Target, a transposase from Bacillus (possibly one domain of it): MKNHTRNSKGQLLQTNKKWSHLKQKQSETVSNWLREAYIEKIKVHNRRVKPREHEDVLEKVMSKIYDREIWIPDYEVEKYYKGKINKWYNKHISLEEKNDKKEQI

Starting binder, a nanobody numbered sequentially along the chain: QVQLQESGGGLVQAGGSLRLSCAASAAILSTYIMGWYRQAPGKERAAAAAADPGGHSRAADSVKGRFTISRDNAKNTVYLQMNSLKPEDTAVYYCAAHPPFSPEIDYWGQGTQVTVSS

The two are predicted to dock like this:
């Protein structure tokens, strides 16, 4: 059982495949899909994304992952996404602040 | 008792085909991601294929192009079609179910033996 991953309750996790095991082109493709869908939600609502909207982003991207037959657990995709959204949000807000200042003048 | 029940395992010659079945409840099939896992002697249990409730499916790289997961909701059954079998596919095959984005498997079947002879 040395190489099986378990949670704190001893249950086997879905698989031992991790985000870091994706081929570089696959990880870049999925990362871009996540970022684009996330930024789209920010643009529509002009605020931080709510929990239901995170679910919408993840569901949309998982459908694309399934269509391209990329083998990665949905849990690993969610983990990666949650680790990136603050960086993506802060970059977007910085760009919007520049645009708002320029437009108001 | 048993929430998932596999059948269809057996002995098959290399290059042959086999279809595994997993009986599940309609409730499980409507909300869970169904998957097939396998464990060869002395190795870790590993994912082979998965299907979401909407019917999208994936196969692990080691079996892509050879294994296809499918479901028949009218029969409350998930299938694993295994083609071009190789001796290294010899394993106990388990049906499993988890909610979307859960890191944990909620239900395991008891397993069915597949043996591929050279």
């Amino acid at each position: 059982m040395k190489n099986h991953t378990r949670n704190s309750k001893g249950q086997l996790l879905q698989t031992n495949k991790k985000w870091s095991h994706l081929k570089q082109k696959q990880s870049e493709t999925v990362s871009n899909w996540l970022r684009e869908a996330y930024i789209e939600k920010i643009k529509v609502h002009n605020r931080r994304v709510k929990p239901r909207e995170h679910e919408d982003v993840l569901e949309k991207v998982m459908s694309k992952i399934y269509d391209r037959e990329i083998w990665i657990p949905d849990y690993e995709v969610e983990k990666y996404y949650k680790g990136k959204i603050n960086k993506w949000y802060n970059k977007h807000i910085s760009l919007e602040e520049k645009n708002d200042k320029k437009e108001q003048i | 008792q048993v929430q998932l029940q596999e059948s269809g395992g057996g002995l098959v010659q290399a290059g042959g085909s086999l279809r595994l079945s997993c009986a599940a409840s309609a409730a499980i099939l409507s909300t869970y991601i169904m998957g097939w896992y396998r464990q060869a002697p002395g190795k870790e249990r590993a994912a082979a294929a998965a299907a979401d409730p909407g019917g999208h499916s994936r196969a692990a790289d080691s079996v892509k192009g050879r294994f296809t997961i499918s479901r028949d909701n009218a029969k409350n059954t998930v299938y694993l079609q295994m083609n071009s079998l190789k001796p290294e596919d010899t394993a106990v095959y388990y049906c499993a179910a988890h909610p979307p984005f859960s890191p944990e498997i909620d239900y395991w079947g008891q397993g069915t033996q597949v043996t591929v002879s050279s």

Every structure and every binding effect described here is computed by a model; none has been measured, so read them as predictions and not as experimental findings.

## Design 1: A59W/F101I

What does A59W/F101I do to the binding of the binder? A59 lies in CDR2 and F101 in CDR3, two of the loops a nanobody commonly uses to grip its target.

Result: It is predicted to impair binding severely, so the starting design remains the template, our name for the best design so far. In the template, the binder's F101 nestles against the target's L58, M62, D74 and E78, and its backbone hydrogen-bonds to D74. A59 only grazes W71. With both mutations the model finds no placement it trusts. Perhaps isoleucine, lacking an aromatic ring, fills the F101 site poorly, but the bulky W59 could equally be to blame.

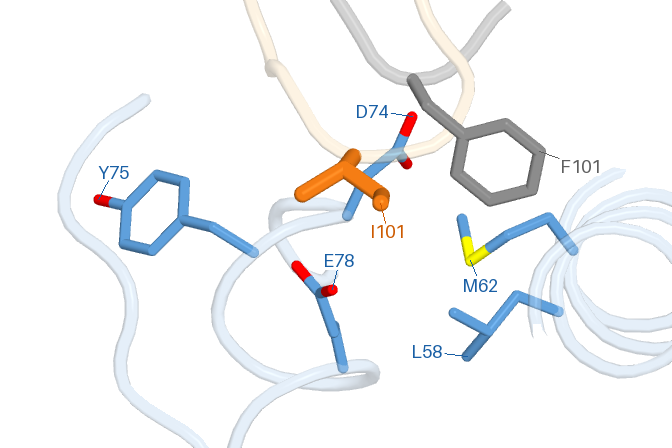
Close-up of F101I, with the old side chain in gray, the new one in orange and the target's L58, M62, D74, Y75 and E78 in blue. These views use one predicted model apiece and draw its polar contacts as dashes; a bond that most other predictions lack is treated as absent in the text.

## Design 2: A50Y/F101N

Does A50Y/F101N damage binding to the target? Again one mutation falls in CDR2 and the other in CDR3.

Result: It does; predicted binding suffers heavily, and the template is kept. The binder's A50 rests against the target's W71, while F101 holds the helix contacts we have just met. Neither new side chain can be placed with confidence. Asparagine is small and polar, so it is probably a weak substitute for phenylalanine beside L58 and M62. Still, the pair was tested together, and Y50 may share the blame.

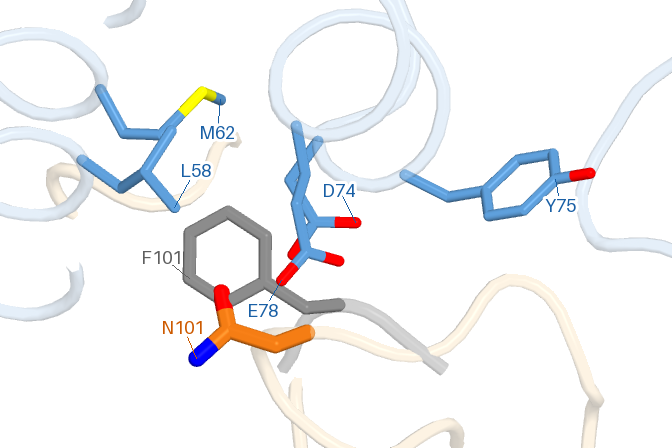
Close-up of F101N, laid onto the earlier design's pose, with the target's L58, M62, D74, Y75 and E78.

## Design 3: R58M

Does the R58M variant represent an improvement in binding to the target? This is a single mutation in CDR2.

Result: Yes, a large predicted improvement, and M58 enters the template. The binder's R58 lies against the target's Y66 and W71, and its side chain hydrogen-bonds to the backbone of I72. M58 gives up that hydrogen bond but keeps both aromatic neighbors. A likely reason is that methionine, flexible and uncharged, suits this greasy surface better than arginine does. Elsewhere, the binder's K64 gains a salt bridge with E69, while P103 loses a backbone hydrogen bond with Q14.

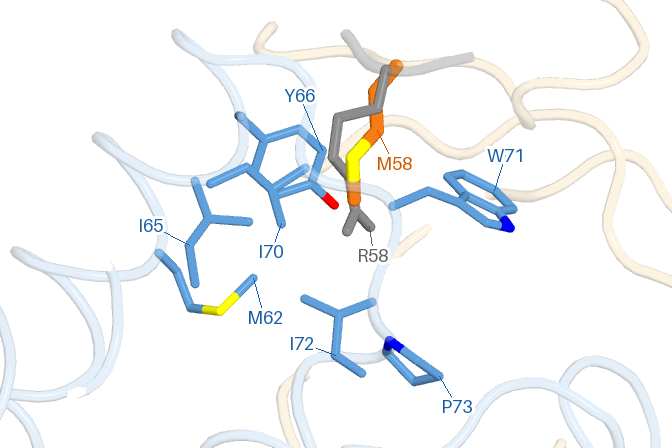
Close-up of R58M, with the target's M62, I65, Y66, I70, W71, I72 and P73.

## Design 4: S57G/A96L

What does S57G/A96L do to the binding of the binder? S57 is in CDR2, and A96 sits at the start of CDR3.

Result: It is predicted to impair binding severely; the template does not change. The contacts offer little explanation. In the template S57 makes only light contact with the target's Y66, and A96 has no lasting contact with the target at all. Yet the variant has no reliable modelled pose. Leucine is much larger than alanine, so it may disturb the CDR3 loop from within, though the glycine cannot be ruled out.

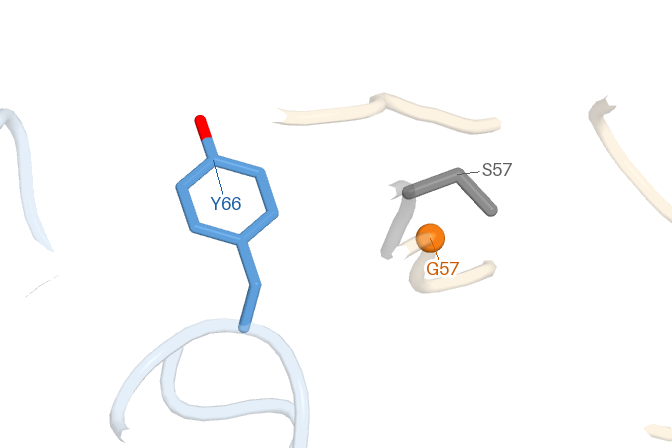
Close-up of S57G, with the target's Y66.

## Design 5: F101I/S102R

Does F101I/S102R damage binding to the target? Here the mutations are neighbors in CDR3.

Result: It does; the predicted loss is large, and the template stands. F101 gives up its place among the target's L58, M62, D74 and E78, and S102, which merely brushes Y75, becomes a long, charged arginine. The model cannot settle on a pose for either. Loss of the aromatic ring is again a plausible reason, but this design does not separate it from the effect of R102.

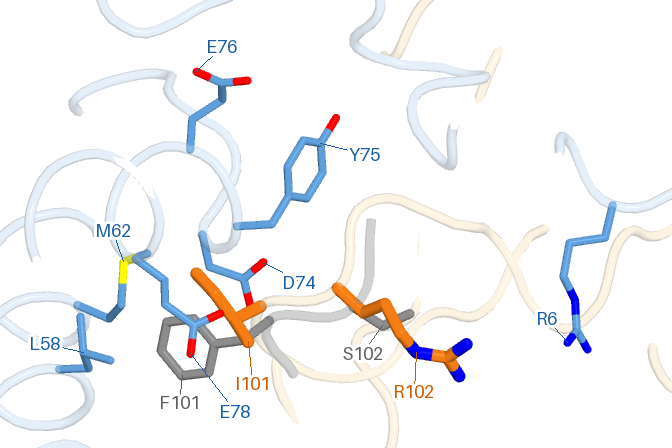
Close-up of F101I/S102R, laid onto the earlier design's pose, with the target's R6, L58, M62, D74, Y75, E76 and E78.

## Design 6: S57A

Does the S57A variant represent an improvement in binding to the target? This time S57 in CDR2 is changed alone.

Result: No; predicted binding is neither better nor worse, and the template keeps S57. Alanine touches the target's Y66 as lightly as serine did. The hydroxyl group that is removed probably had little to do here. The salt bridge between the binder's K64 and the target's E69 disappears from the model, with no visible effect on the outcome.

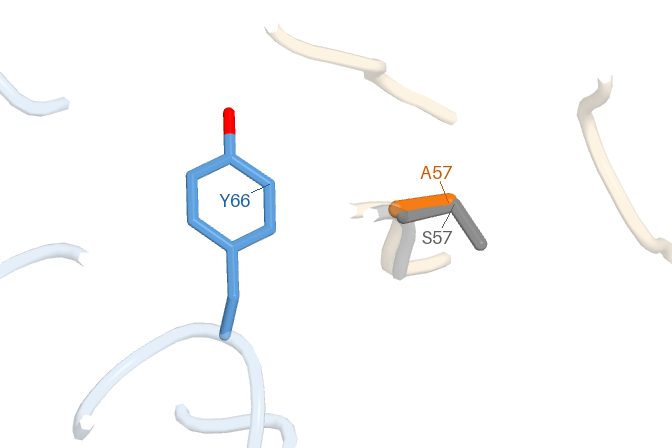
Close-up of S57A, with the target's Y66.

## Design 7: A50G/D52E/S57G

What does A50G/D52E/S57G do to the binding of the binder? All three mutations are in CDR2.

Result: It is predicted to impair binding severely, so none is carried forward. G50 only skims the target's W71, where A50 had packed. E52 still lies against Y66, as D52 did, and G57 touches Y66 no more than S57 had. The binder also shifts, and M58 picks up contacts with E69 and I70. These contacts do not account for so large a drop. Two added glycines may make the loop too flexible, but no single mutation can be singled out.

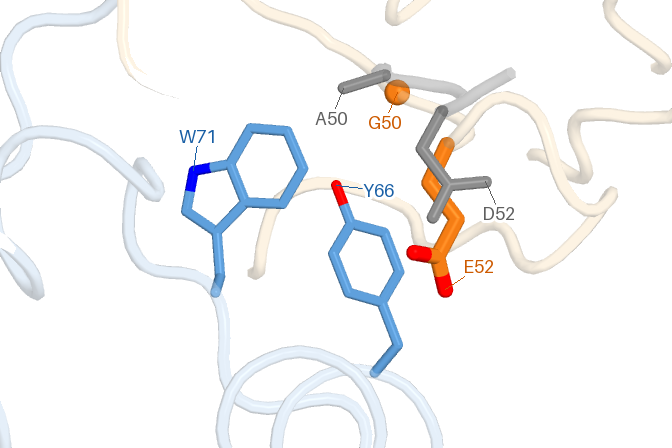
Close-up of A50G/D52E, with the target's Y66 and W71.

## Design 8: A96K

Does A96K damage binding to the target? A96, in CDR3, is now changed on its own.

Result: It does; predicted binding suffers heavily, and the template keeps A96. Alanine had no steady contact with the target to lose, yet the model has no confidence in where K96 goes. The contacts cannot tell us why. One inference is that this position has room only for a small side chain, which would also fit the earlier design with leucine here.

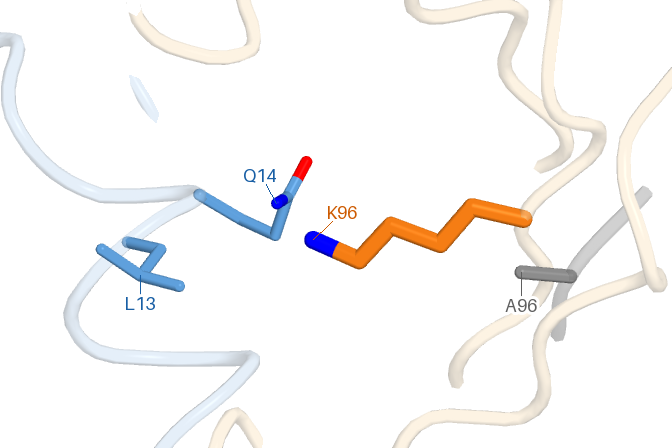
Close-up of A96K, with the target's L13 and Q14.

## Design 9: I33V/H56R

Does the I33V/H56R variant represent an improvement in binding to the target? I33 is in CDR1 and H56 in CDR2.

Result: Yes, a predicted improvement, and both mutations join the template. V33 makes the same slight contact with the target's Y66 and D74 as I33 did. R56 does more than H56: it keeps Y66 and adds packing and a hydrogen bond with S63. The longer, polar arginine probably helps, though the pair was never split. Around it, the binder's D61 forms a salt bridge with K17, R45 reaches L12 and M58 reaches I65, while K64 loses its contacts with E69.

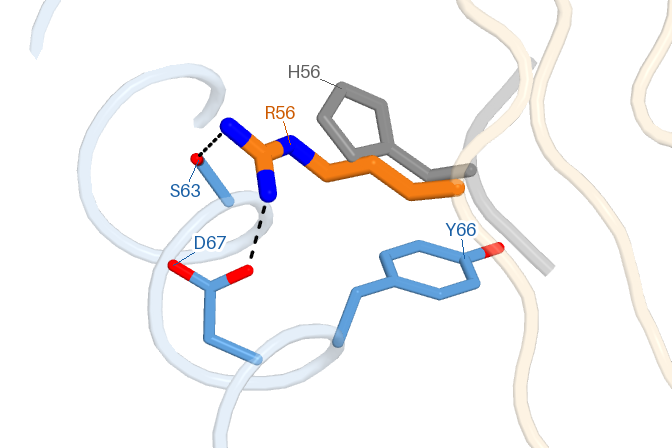
Close-up of H56R, with the target's S63, Y66 and D67.

## Design 10: G54S

What does G54S do to the binding of the binder? G54 is another CDR2 residue.

Result: It is predicted to leave binding unchanged, and the template retains G54. Neither glycine nor serine has a steady contact with the target. A small side chain pointing at nothing in particular has little to gain or lose, which is probably the whole story.

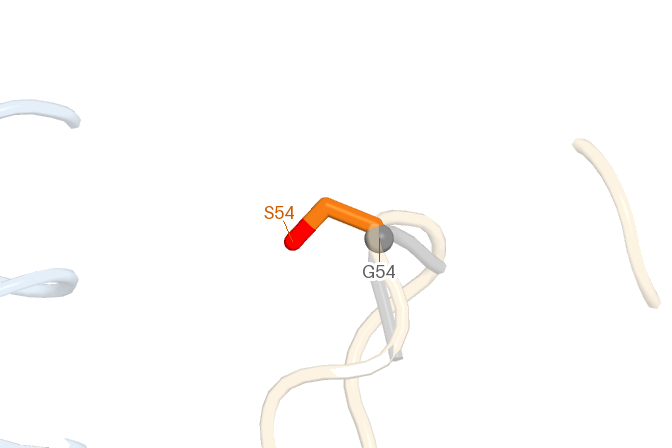
Close-up of G54S, with no target residue close enough to be drawn.

## Design 11: S57K/S102N

Does S57K/S102N damage binding to the target? One mutation is in CDR2, the other in CDR3.

Result: It doesn't; predicted binding is stable, and the template is kept. K57 touches the target's Y66 as lightly as S57 did. At 102, serine's backbone hydrogen bond to Q14 is lost, and N102 just reaches Y75. The binder's H98 trades its hydrogen bond with Q14 for packing on Y75. Perhaps these small gains and losses cancel; the contacts alone cannot prove it.

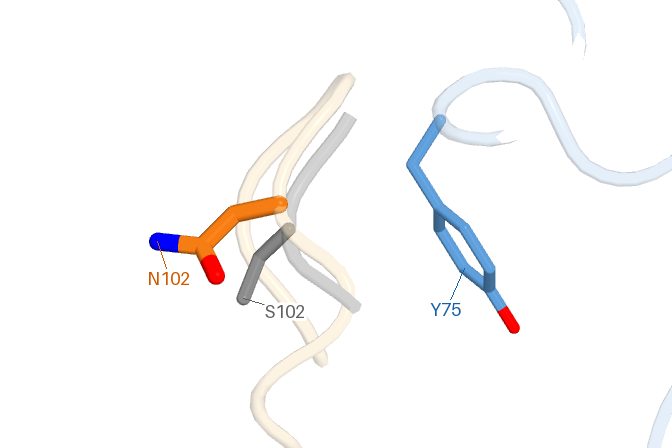
Close-up of S102N, with the target's Y75.

## Design 12: A51P/F101M

Does the A51P/F101M variant represent an improvement in binding to the target? The mutations fall in CDR2 and CDR3.

Result: No, a large predicted regression; the template stays put. A51 had only a faint contact with the target's Y66, whereas F101 was packed among L58, M62, D74 and E78. The variant's pose is not dependable at either site. Methionine is greasy but not aromatic, so the ring may matter at 101. Proline stiffens a backbone, however, and P51 could also be responsible.

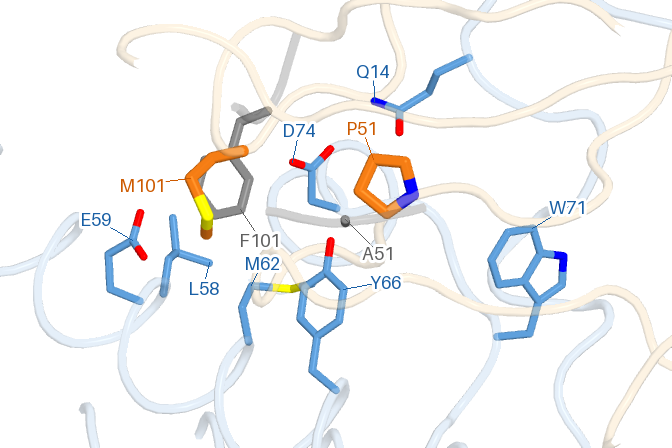
Close-up of A51P/F101M, laid onto the earlier design's pose, with the target's Q14, L58, E59, M62, Y66, W71 and D74.

## Design 13: Y32N/D52R/H98R

What does Y32N/D52R/H98R do to the binding of the binder? There is one mutation in each of the three CDRs.

Result: It is predicted to enhance binding, and all three mutations enter the template. Position 32 has no steady target contact before or after. D52 had packed on the target's Y66; R52 keeps that, adds M62 and D74, and forms salt bridges with E59 and D74. H98 leaves Q14, and R98 pairs with D74 and packs on Y75. Positive charges facing acidic residues are the likely reason, although the share owed to each mutation is unknown. The pose also shifts, bringing F101 against E59.

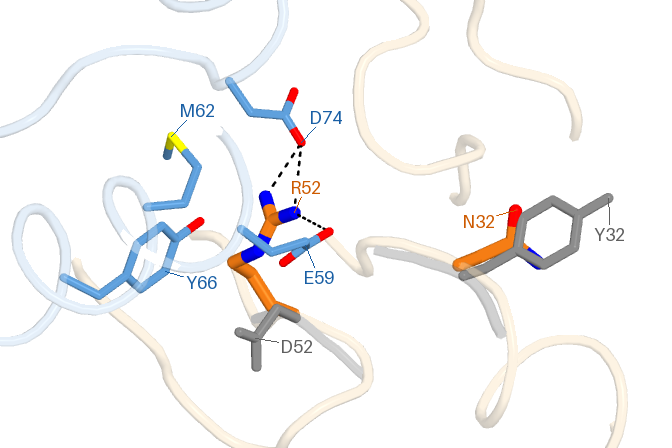
Close-up of Y32N/D52R, with the target's E59, M62, Y66 and D74.

## Design 14: R52Y

Does R52Y damage binding to the target? The new arginine in CDR2 is replaced alone.

Result: It does; predicted binding suffers, and R52 stays in the template. Y52 still packs on the target's Y66 and D74, but the salt bridges with E59 and D74 are gone, as is the contact with M62. The missing positive charge is the likely cause. The pose moves too, and the binder's R56, M58 and F101 each lose a contact.

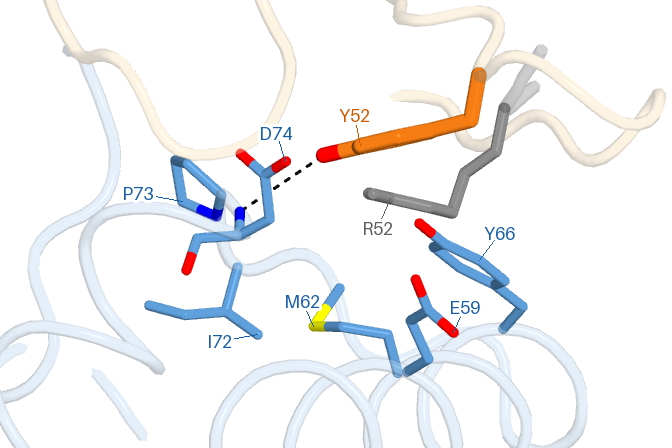
Close-up of R52Y, with the target's E59, M62, Y66, I72, P73 and D74.

## Design 15: P103I/E104A

Does the P103I/E104A variant represent an improvement in binding to the target? Both residues are in CDR3.

Result: No; predicted binding is neither better nor worse, and the template is unchanged. I103 still packs on the target's Y75, and its backbone gains a hydrogen bond to Q14. A104 loses the contact E104 had with L13. A charged side chain against a leucine probably contributes little, so its removal may cost little.

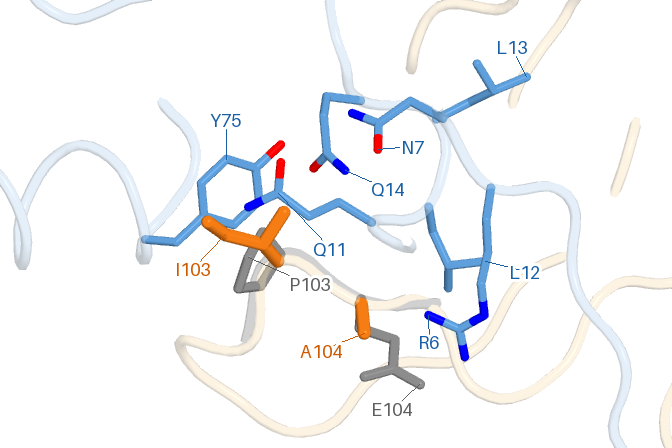
Close-up of P103I/E104A, with the target's R6, N7, Q11, L12, L13, Q14 and Y75.

## Design 16: R52H

What does R52H do to the binding of the binder? Position 52 in CDR2 is tested once more.

Result: It is predicted to impair binding, so R52 is kept. H52 retains only the packing on the target's Y66; the salt bridges with E59 and D74 and the contact with M62 disappear. Histidine is shorter than arginine and usually carries little positive charge, which probably explains the loss. The pose shifts as well.

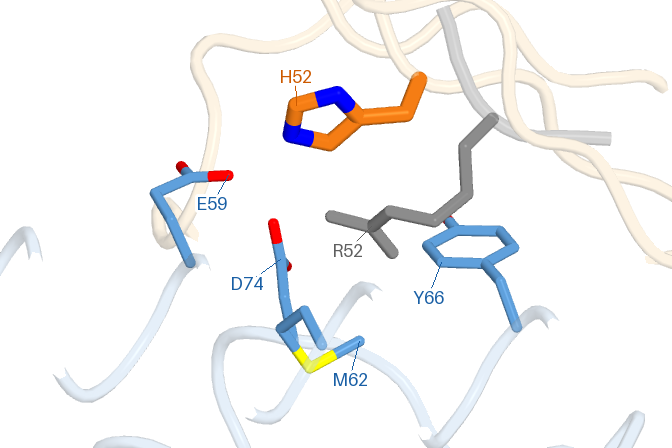
Close-up of R52H, with the target's E59, M62, Y66 and D74.

## The best design

The best design is the template from design 13, carrying Y32N, I33V, D52R, H56R, R58M and H98R. It is predicted to bind far better than the start.

Final binder: QVQLQESGGGLVQAGGSLRLSCAASAAILSTNVMGWYRQAPGKERAAAAAARPGGRSMAADSVKGRFTISRDNAKNTVYLQMNSLKPEDTAVYYCAARPPFSPEIDYWGQGTQVTVSS

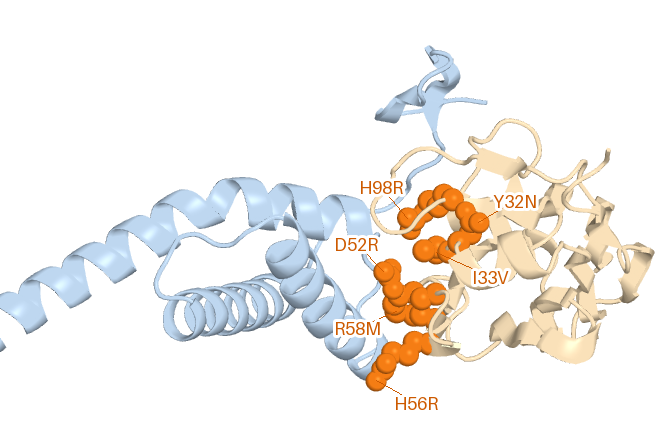
The whole final complex, with the target in pale blue, the binder in pale orange and the side chains that differ from the start as orange spheres.

## What does this target want from a binder?

The predictions favor positive charge opposite the target's acidic helix residues. Position 52 is the clearest case: arginine pairs with E59 and D74, and replacing it with tyrosine or histidine alone weakens predicted binding. R98, pairing with D74, and R56, reaching S63, Y66 and D67, follow the same logic, but each arrived in company, so its own share is unproven.

They also favor a flexible, uncharged side chain at 58, where methionine alone brought a large predicted gain beside Y66 and W71. At 101, keep phenylalanine against L58, M62, D74 and E78: isoleucine, asparagine and methionine all accompanied large predicted losses, though never as lone mutations.

Small residues look safest at 50, beside W71, and at 96. Lysine at 96 fails in the model by itself; the evidence at 50 comes only from combinations. Positions 54 and 57 offer little to gain: serine at 54 and alanine at 57 change nothing, though glycine at 57 appears only in designs that fared badly. The pair at 103 and 104 also tolerates change.

What to avoid, then? Giving up the arginine at 52, enlarging 96, and, more tentatively, disturbing F101.